These notes follow an antibody Fv, a paired heavy and light variable domain, as substitutions are tried against a bacterial DUF4248 domain-containing protein. DUF marks a domain of unknown function, and the sequence shown may be one domain of the whole protein.

Target: MSAVAEPDYERVAHAHQVAIYRAMTPQQRLQLGLRMNRTMRTLLAAGFRARHPAWTKAEVQRAVSDRILHARTG

Starting antibody: VH: QVQLQESGGDLVKPGGSLRLSCAASGFIFIMYPMNWVRQAPGKGLEWLSSIDSLFRYINYADSVKGRFTISRDNAKNSLYLQMNSLRAEDTAVYYCARLEQTETGDIYAEYWGQGTLVTVSS VL: QSALTQPPSASGSPGQSVTISCTGTSSDIGGSDYVSWYQQHPGKAPKLMIYEDSKRPSGVPDRFSGSKSGNTASLTVSGLQAEDEADYFCSSDAGAFTLVFGGGTKLTVL

Modelled complex:
């Protein structure tokens, strides 16, 4: 489906999310960033636990933090 | 004031379909993962499904996978559960809840609606 | 189906303390997972009483306390009052936005 002819379901949903974000105050945008970081940690931790079932919580969290820092520099 | 209100519970026959809604207010809806939890009469709590808009993540309990579909409309501050191929064991009170995340990303449910009753019976 | 085991019932007299246990495997409670506790009166929605093993939300009295050791979490209700008569459920994060609930404990105030 071409986005030029009619909006598809995913593209319309994405555009709506962007509009909500742009209407936020600076404080709300900071809160959104903090929640995105927490969600990213949730998903990364789940992946590391699945690949490394013997790891402790500390090892998983260290790997999560390491991935986040190296992605920014990388 | 965070408020959650479920609706759409009804009496339906086995094999039927039903769509539940949860109206949210008092918070920025898109920021929070949401879930559905049910409780059969006289029984415990059973997590069914969670949805997060920030990374578009959805997960389902095995008991409902393939039959139930969670969705949300962030413009309307509403969460939905489409329930198909209903069975007698789906009879329960259905709750929506807002999930909180710890700084390490663990989850718990702080805010709950009052629930809506679904009865599946001939 | 619950991976978290709670006693089906507990009881105590007014003014006493009662402790409700919640036991799981190392993948449920032990190593990396936080535990939460919910109170539910008949016909009402669950109410969060404890999160992150031992923290109380605003408005929950300090006579409710939580702890965790090894694979067992505990909810202690001190100074027991009649309104504490309810069902109590423990819960943990099973990963990827999945919650696991214990089977529940009916607390009776004698």
């Amino acid at each position: 489906m071409s986005a030029v002819a009619e909006p598809d379901y995913e593209r319309v949903a994405h555009a709506h999310q962007v509009a909500i974000y742009r209407a936020m105050t600076p404080q709300q945008r900071l809160q959104l960033g903090l929640r995105m970081n927490r969600t990213m940690r949730t998903l990364l931790a789940a992946g590391f636990r699945a690949r490394h079932p013997a790891w402790t919580k500390a090892e998983v969290q260290r790997a999560v933090s390491d991935r986040i820092l190296h992605a920014r520099t990388g | 004031q965070v408020q959650l209100q479920e609706s759409g519970g009804d009496l339906v026959k086995p094999g039927g379909s039903l769509r539940l809604s949860c109206a949210a207010s008092g918070f920025i809806f898109i920021m929070y993962p949401m879930n559905w939890v049910r409780q059969a009469p006289g029984k415990g709590l059973e997590w069914l499904s969670s949805i997060d808009s920030l990374f578009r993540y959805i997960n389902y309990a095995d008991s409902v996978k393939g039959r139930f579909t969670i969705s949300r409309d962030n413009a309307k501050n509403s969460l939905y559960l489409q329930m198909n191929s209903l069975r007698a064991e789906d009879t329960a009170v259905y709750y929506c809840a807002r999930l909180e995340q710890t700084e390490t990303g663990d989850i718990y449910a702080e805010y709950w609606g009052q629930g809506t009753l679904v009865t599946v019976s001939s | 189906q619950s991976a978290l085991t709670q006693p089906p019932s507990a009881s105590g007299s007014p003014g006493q303390s009662v402790t409700i246990s919640c036991t799981g495997t190392s993948s449920d409670i032990g190593g990396s997972d936080y535990v939460s506790w919910y109170q539910q009166h008949p016909g009402k929605a669950p109410k969060l009483m404890i999160y992150e093993d031992s923290k109380r939300p605003s408005g929950v009295p300090d006579r409710f306390s939580g702890s965790k050791s090894g694979n067992t979490a505990s909810l202690t209700v001190s100074g027991l009052q009649a309104e504490d008569e309810a069902d109590y459920f423990c819960s943990s994060d099973a990963g990827a936005f999945t919650l696991v609930f214990g089977g529940g404990t009916k607390l009776t105030v004698l």

Residues are numbered straight along each chain as shown, not by an antibody numbering scheme. Every structure and every binding outcome here is a computed prediction; none has been measured.

The site lies mostly on target helices, with M24 and the stretch from P53 to T56 in loops. It mixes greasy residues, such as I20, L32, M36, M40 and L43, with a strong positive presence from R35, R38, R41, R49 and K57. In the starting model, heavy-chain CDR-H1 and CDR-H2 cover the greasy part, CDR-H3 runs along the arginines, and the light chain sits near R49 and K57. Each variant is compared with the best design so far, at first the starting antibody, and replaces it only if it is predicted to bind better.

The first variant carries heavy-chain M31H. M31, in CDR-H1, nestles among target M24, Q31, L32 and R35, and its backbone hydrogen-bonds to R35. M31H in the binder is expected to lower affinity for the target, so M31 stays. The model does not place H31 reliably, so its contacts cannot be read. Histidine is more polar than methionine, which probably suits this partly greasy pocket less well.

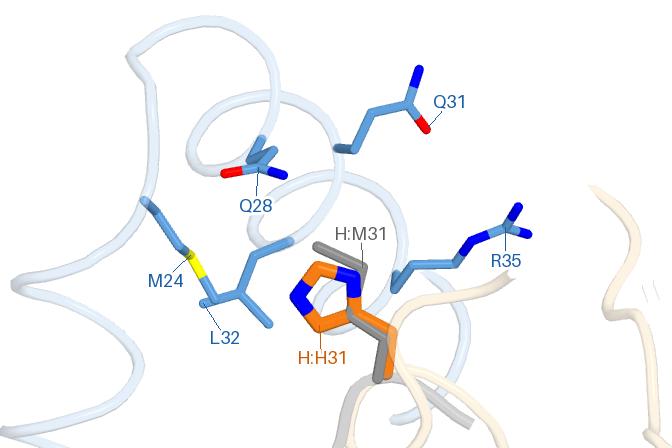
Heavy-chain M31H, with the old side chain in gray, the new one in orange and target M24, Q28, Q31, L32 and R35 in blue. These views use one predicted model apiece and draw its polar contacts as dashes; a bond that most other predictions lack is treated as absent in the text.

Next comes heavy-chain F55V in CDR-H2. F55 lies against target M36, T39, M40 and L43. The F55V variant is predicted to bind the target about as well, and F55 is kept. V55 makes no lasting contact, while heavy-chain Y32 gains a hydrogen bond to R35 and heavy-chain E100 a salt bridge with R38. These may offset the lost packing.

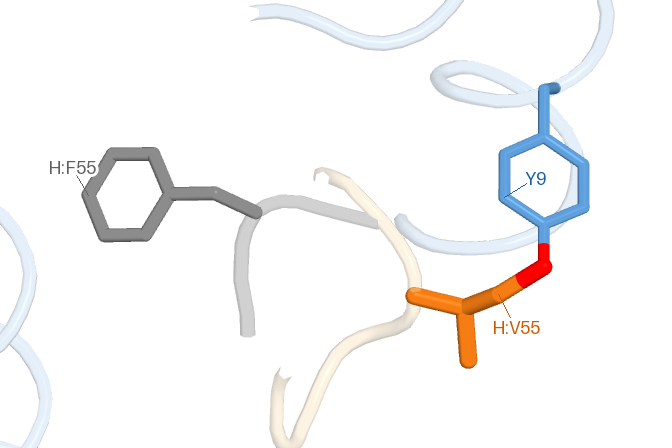
Heavy-chain F55V, with the old binder laid onto the new pose and target Y9 drawn.

The next variant joins two CDR-H3 substitutions, heavy-chain L99R and T102N. L99 lightly brushes target R35, and T102 does the same to R38. Introduced into the binder, L99R/T102N gives a predicted affinity that is badly compromised, and neither change is kept. Neither new side chain is placed with confidence. R99 adds positive charge close to target arginines, so repulsion is a plausible cause, but the pair cannot be split.

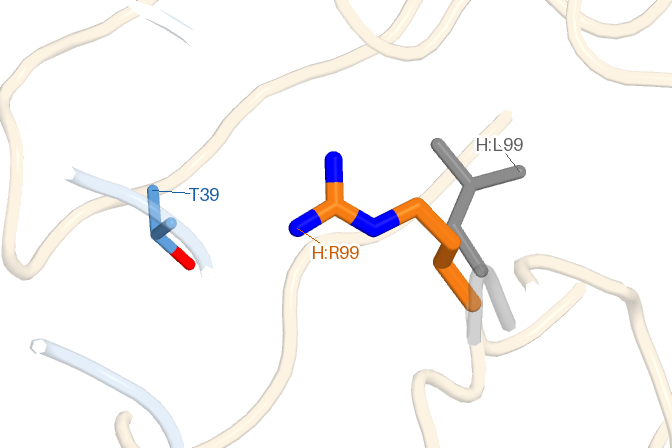
Heavy-chain L99R beside target T39.

Now the light chain: D33L, in CDR-L1. D33 forms a salt bridge with target R49. For the D33L variant, the interface with the target is predicted to bind better, and L33 is carried forward. L33 rests against R49 instead, and light-chain S32 lets go of K57. An uncharged side chain can lie along arginine's carbon chain without the cost of burying an acid, which may be why losing a salt bridge does no harm here.

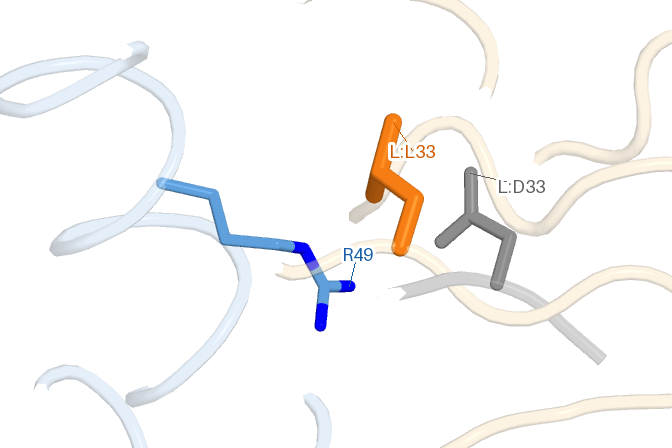
Light-chain D33L at target R49.

The next variant pairs heavy-chain S53Y with light-chain S32W. S53, in CDR-H2, just grazes target Q17; S32, in CDR-L1, sits against R49 and V60. If S53Y/S32W is tested, it should come out behind the running best, and both serines remain. Y53 does gain packing and a hydrogen bond at Q17, but W32 finds no stable partner, and light-chain D93 loses its salt bridge with R49. Tryptophan may simply be too large for its position, though the two changes are not separated.

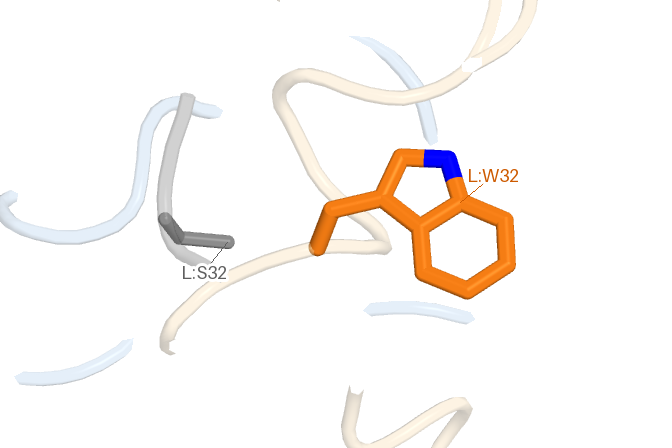
Light-chain S32W, with the old binder laid onto the new pose and no target residue close enough to be drawn.

Light-chain G31N is also in CDR-L1. G31 makes only slight contact with target W55, T56 and K57. G31N in the binder is expected to leave affinity for the target intact, and G31 is retained. The backbone of N31 now hydrogen-bonds to the backbone of K57, while S32 leaves V60. Because the new bond is a backbone one, it says little about asparagine's side chain.

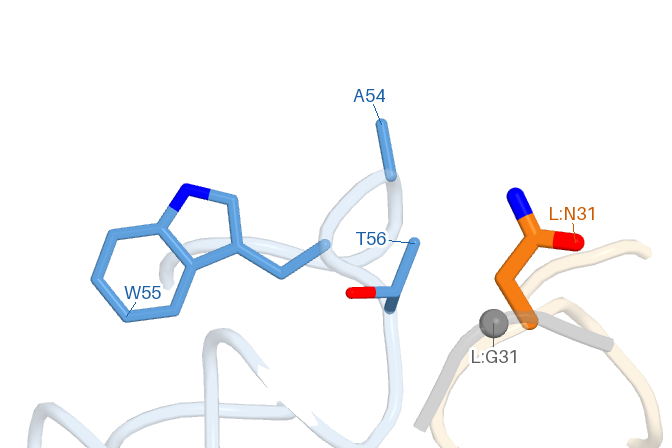
Light-chain G31N near target A54, W55 and T56.

Back in CDR-H3, heavy-chain T102L is combined with G105R. T102 touches target R38 only lightly, and the backbone of G105 hydrogen-bonds to T42. The T102L/G105R variant is predicted to bind the target far worse, and both original residues stay. Neither replacement has a dependable position in the model. Arginine brings bulk and positive charge to a glycine position near an already positive surface, a likely problem, although T102L may share the blame.

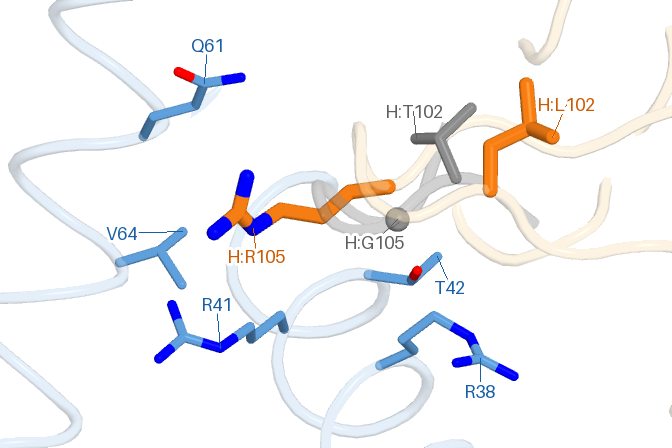
Heavy-chain G105R and T102L near target R38, R41, T42, Q61 and V64.

Heavy-chain F55L returns to CDR-H2, where F55 still covers target M36, T39, M40 and L43. Introduced into the binder, F55L gives a predicted affinity that is severely compromised, and F55 remains. L55 keeps T39, M40 and L43 but gives up M36. Elsewhere, heavy-chain M31 leaves M24 and the G105 backbone loses its bond to T42, while several small contacts appear. The contacts do not explain so large a drop, since F55V lost more of its own packing and came out level.

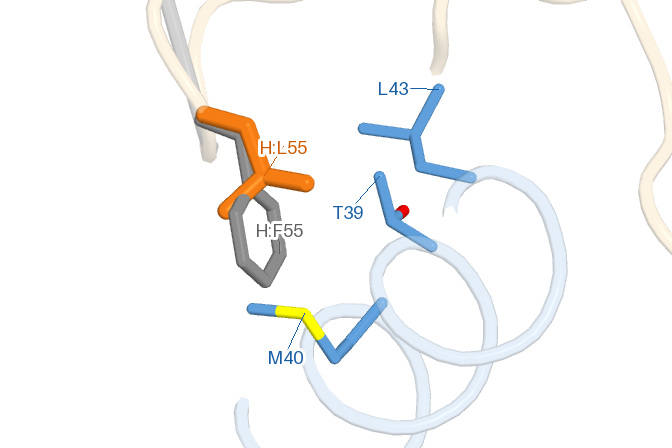
Heavy-chain F55L, with the old binder laid onto the new pose and target T39, M40 and L43 drawn.

One position earlier, the substitution is heavy-chain L54Y. L54 leans on target R35 and M36. For the L54Y variant, the interface with the target is predicted to bind worse, so L54 stays. Y54 keeps M36 but not R35, and the neighboring F55 loses its own hold on M36. The bulkier tyrosine may crowd this greasy patch.

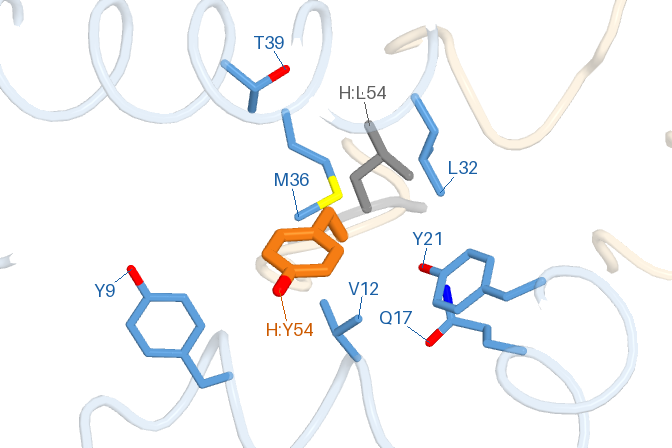
Heavy-chain L54Y among target Y9, V12, Q17, Y21, L32, M36 and T39.

In CDR-H3, heavy-chain Q101T replaces a residue with many contacts: Q101 hydrogen-bonds to target R35, T39 and T42, packs against R38, and bonds to R38 through its backbone. If Q101T is tested, it should come out ahead of the running best, and T101 is carried forward. T101 itself keeps only the backbone bond to R38. Heavy-chain E100, however, gains salt bridges with R35 and R38, and this pairing of opposite charges may help.

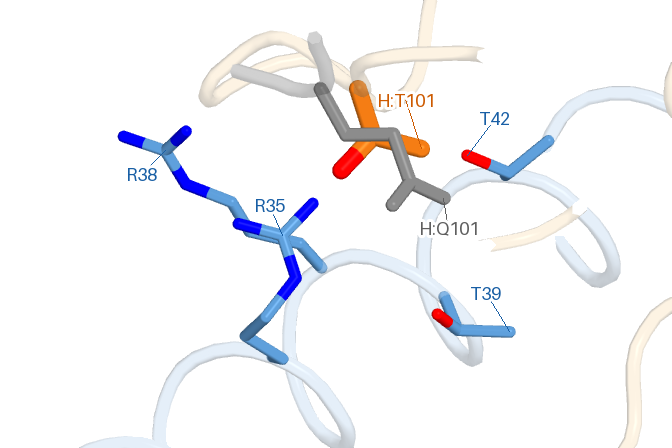
Heavy-chain Q101T among target R35, R38, T39 and T42.

The next variant joins heavy-chain L99I with light-chain D93E. L99 has no lasting target contact, while D93, in CDR-L3, forms a salt bridge with target R49. L99I/D93E in the binder is expected to raise affinity for the target, and both changes are carried forward. I99 still touches nothing steadily, and E93 keeps the salt bridge. The T101 backbone gains a bond to R35 and heavy-chain I107 settles on T42, yet both E100 salt bridges disappear, so those were not essential. Keeping an acid opposite R49 makes sense, but the gain cannot be assigned to either change.

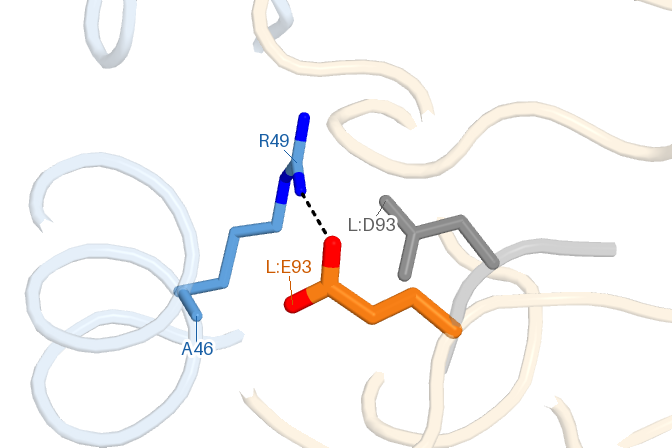
Light-chain D93E near target A46 and R49.

Heavy-chain M31D now comes with light-chain Y34N. M31 still fills the space among target M24, Q31, L32 and R35; Y34, in CDR-L1, packs against K57 and hydrogen-bonds to Q61. The M31D/Y34N variant is predicted to bind the target far worse, and both old residues stay. D31 gains a salt bridge with R35 but gives up its other three neighbors. N34 only skims R49 and K57, and T101 loses its hydrogen bonds to R35 and T39. One new charge pair probably does not repay so much lost packing, though the two substitutions are not separated.

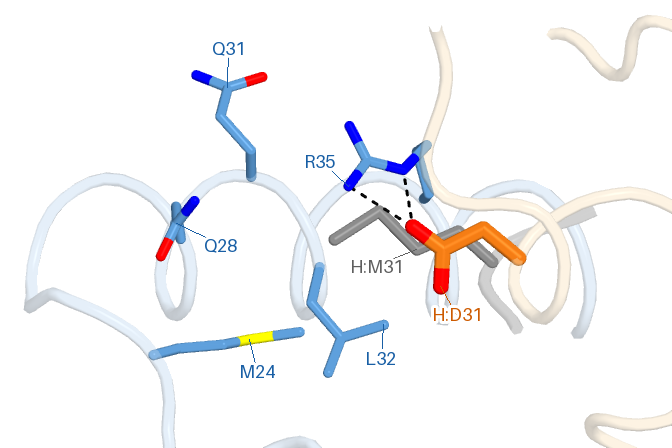
Heavy-chain M31D near target M24, Q28, Q31, L32 and R35.

Heavy-chain E103D is a small change in CDR-H3. E103 passes close to target R38 and R41 without a firm hold on either. Introduced into the binder, E103D gives a predicted affinity that is conserved, and E103 is retained. D103 forms a salt bridge with R38. The negative charge is the same in both residues, which may be why little changes.

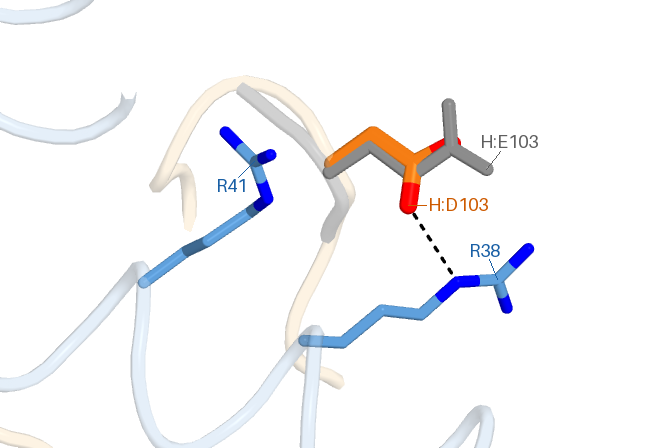
Heavy-chain E103D near target R38 and R41.

Next, heavy-chain T101D is paired with light-chain A96F. T101 now hydrogen-bonds to target R35 and T39, bonds to R35 through its backbone, and packs against R38, T39 and T42. A96, in CDR-L3, hardly reaches L43 and A46. For the T101D/A96F variant, the interface with the target is predicted to bind worse, and neither change is kept. D101 makes salt bridges with R35 and R38, and F96 packs against L43 and A46, but I107 leaves T42 and Y34 loses Q61. The new contacts look attractive, so they do not explain the result, and the pair hides which change matters.

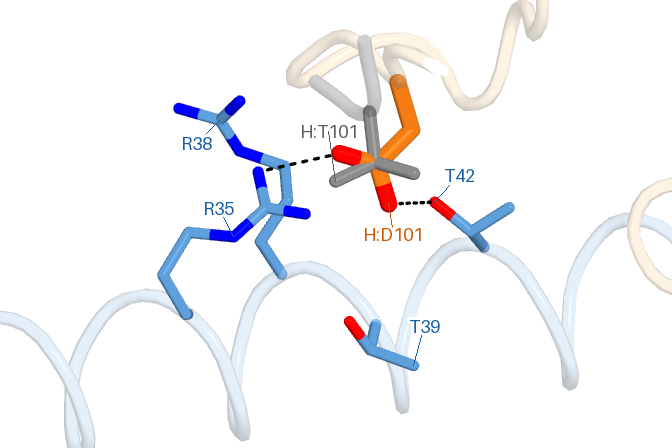
Heavy-chain T101D among target R35, R38, T39 and T42.

Heavy-chain F55M is a third substitution at this CDR-H2 position, where F55 still spans target M36, T39, M40 and L43. If F55M is tested, it should come out far behind the running best, and F55 stays. M55 sits on A13 instead, and T101 loses its side-chain bonds to R35 and T39. Phenylalanine's aromatic surface may matter here, but the level result for F55V keeps that from being a full explanation.

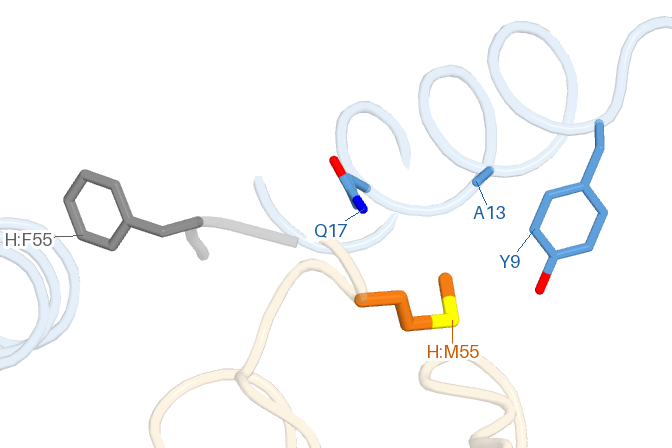
Heavy-chain F55M, with the old binder laid onto the new pose and target Y9, A13 and Q17 drawn.

Light-chain A96G tests position 96 alone. A96 makes only faint contact with target L43 and A46. A96G in the binder is expected to leave affinity for the target intact, and A96 is kept. G96 skims T42, L43 and A46 just as loosely. Alanine's single methyl group probably contributes little.

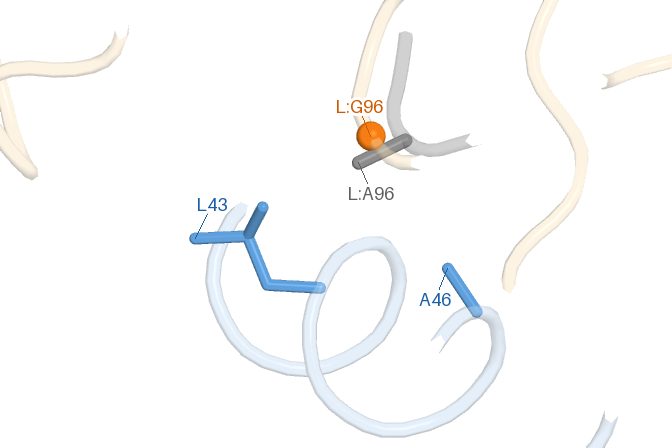
Light-chain A96G near target L43 and A46.

Heavy-chain T104L lies in CDR-H3, where T104 has only light contact with target R49 and Q61. The T104L variant is predicted to bind the target about as well, and T104 remains. L104 packs against Q61. Extra greasy surface probably gains little against a polar glutamine.

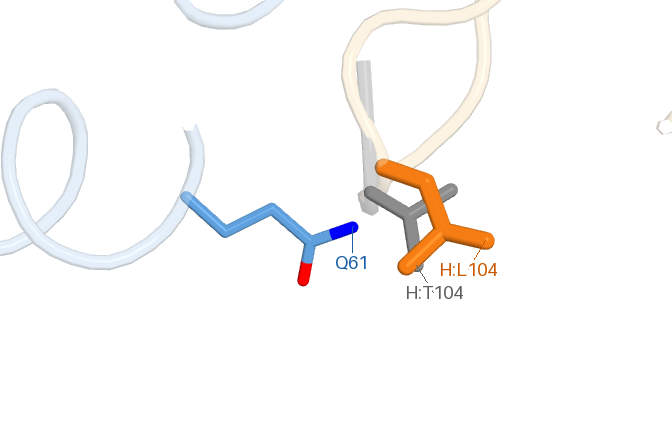
Heavy-chain T104L beside target Q61.

Light-chain L33Q revisits a residue that was carried forward earlier. L33 rests against target R49. Introduced into the binder, L33Q gives a predicted affinity that is conserved, and L33 stays. Q33 rests on R49 too. Leucine and glutamine are similar in length and both uncharged, so either can probably cover the arginine.

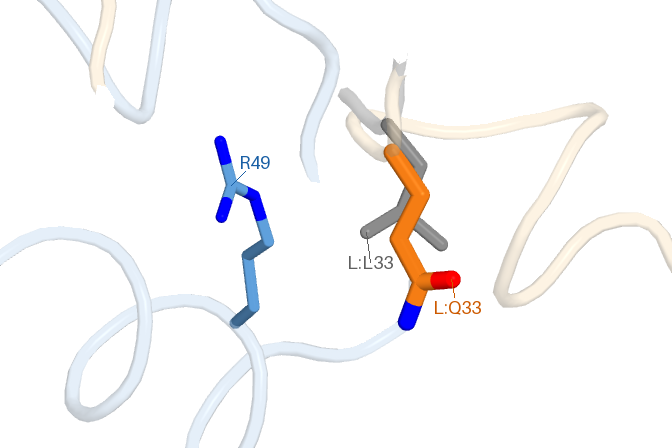
Light-chain L33Q at target R49.

The best design overall therefore carries heavy-chain L99I and Q101T with light-chain D33L and D93E. It is predicted to bind far better than the starting antibody, with moderate confidence in its modelled interface.

Final antibody: VH: QVQLQESGGDLVKPGGSLRLSCAASGFIFIMYPMNWVRQAPGKGLEWLSSIDSLFRYINYADSVKGRFTISRDNAKNSLYLQMNSLRAEDTAVYYCARIETTETGDIYAEYWGQGTLVTVSS VL: QSALTQPPSASGSPGQSVTISCTGTSSDIGGSLYVSWYQQHPGKAPKLMIYEDSKRPSGVPDRFSGSKSGNTASLTVSGLQAEDEADYFCSSEAGAFTLVFGGGTKLTVL

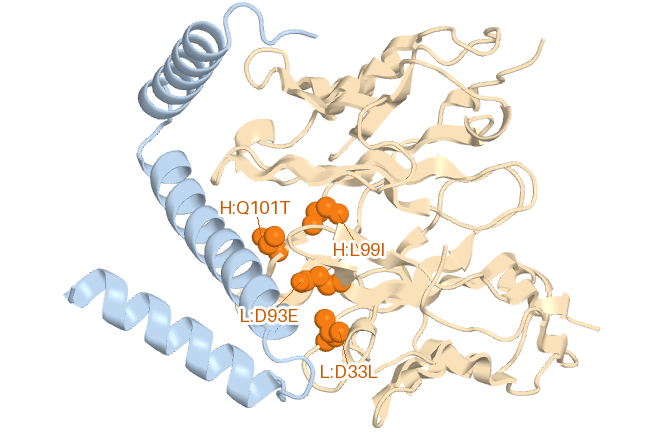
The whole final complex, with the target in pale blue, the binder in pale orange and the side chains that differ from the start as orange spheres.

What does this target want from a binder? The predictions favor a greasy heavy-chain surface over the first part of the site. Position 31 wants methionine, since histidine scores worse and aspartate fails badly alongside Y34N. Position 54 wants leucine rather than tyrosine. Position 55 is best left as phenylalanine: leucine and methionine are predicted to be far worse, valine about equal, and no simple rule covers all three.

Along the arginines, charge alone is a poor guide. Threonine at heavy-chain 101 is favored over glutamine, while aspartate there, tried only with A96F, comes out behind despite two salt bridges. Heavy-chain 103 accepts either acid. Arginine at heavy-chain 99 or 105 is best avoided, though each was tried only beside another change.

On the light chain, position 33 favors an uncharged side chain that can lie on R49, and leucine and glutamine appear interchangeable. Position 93 suits an acid facing the same arginine; glutamate is in the best design, but its own share of the gain is unknown. Keeping Y34 and S32 is the cautious choice, as their replacements were tested only in losing pairs. Light-chain 31 and 96 and heavy-chain 104 tolerate the single changes tried, so they offer little predicted gain. The broader lesson is to protect well-packed greasy contacts first, and not to assume that another salt bridge will pay for losing them.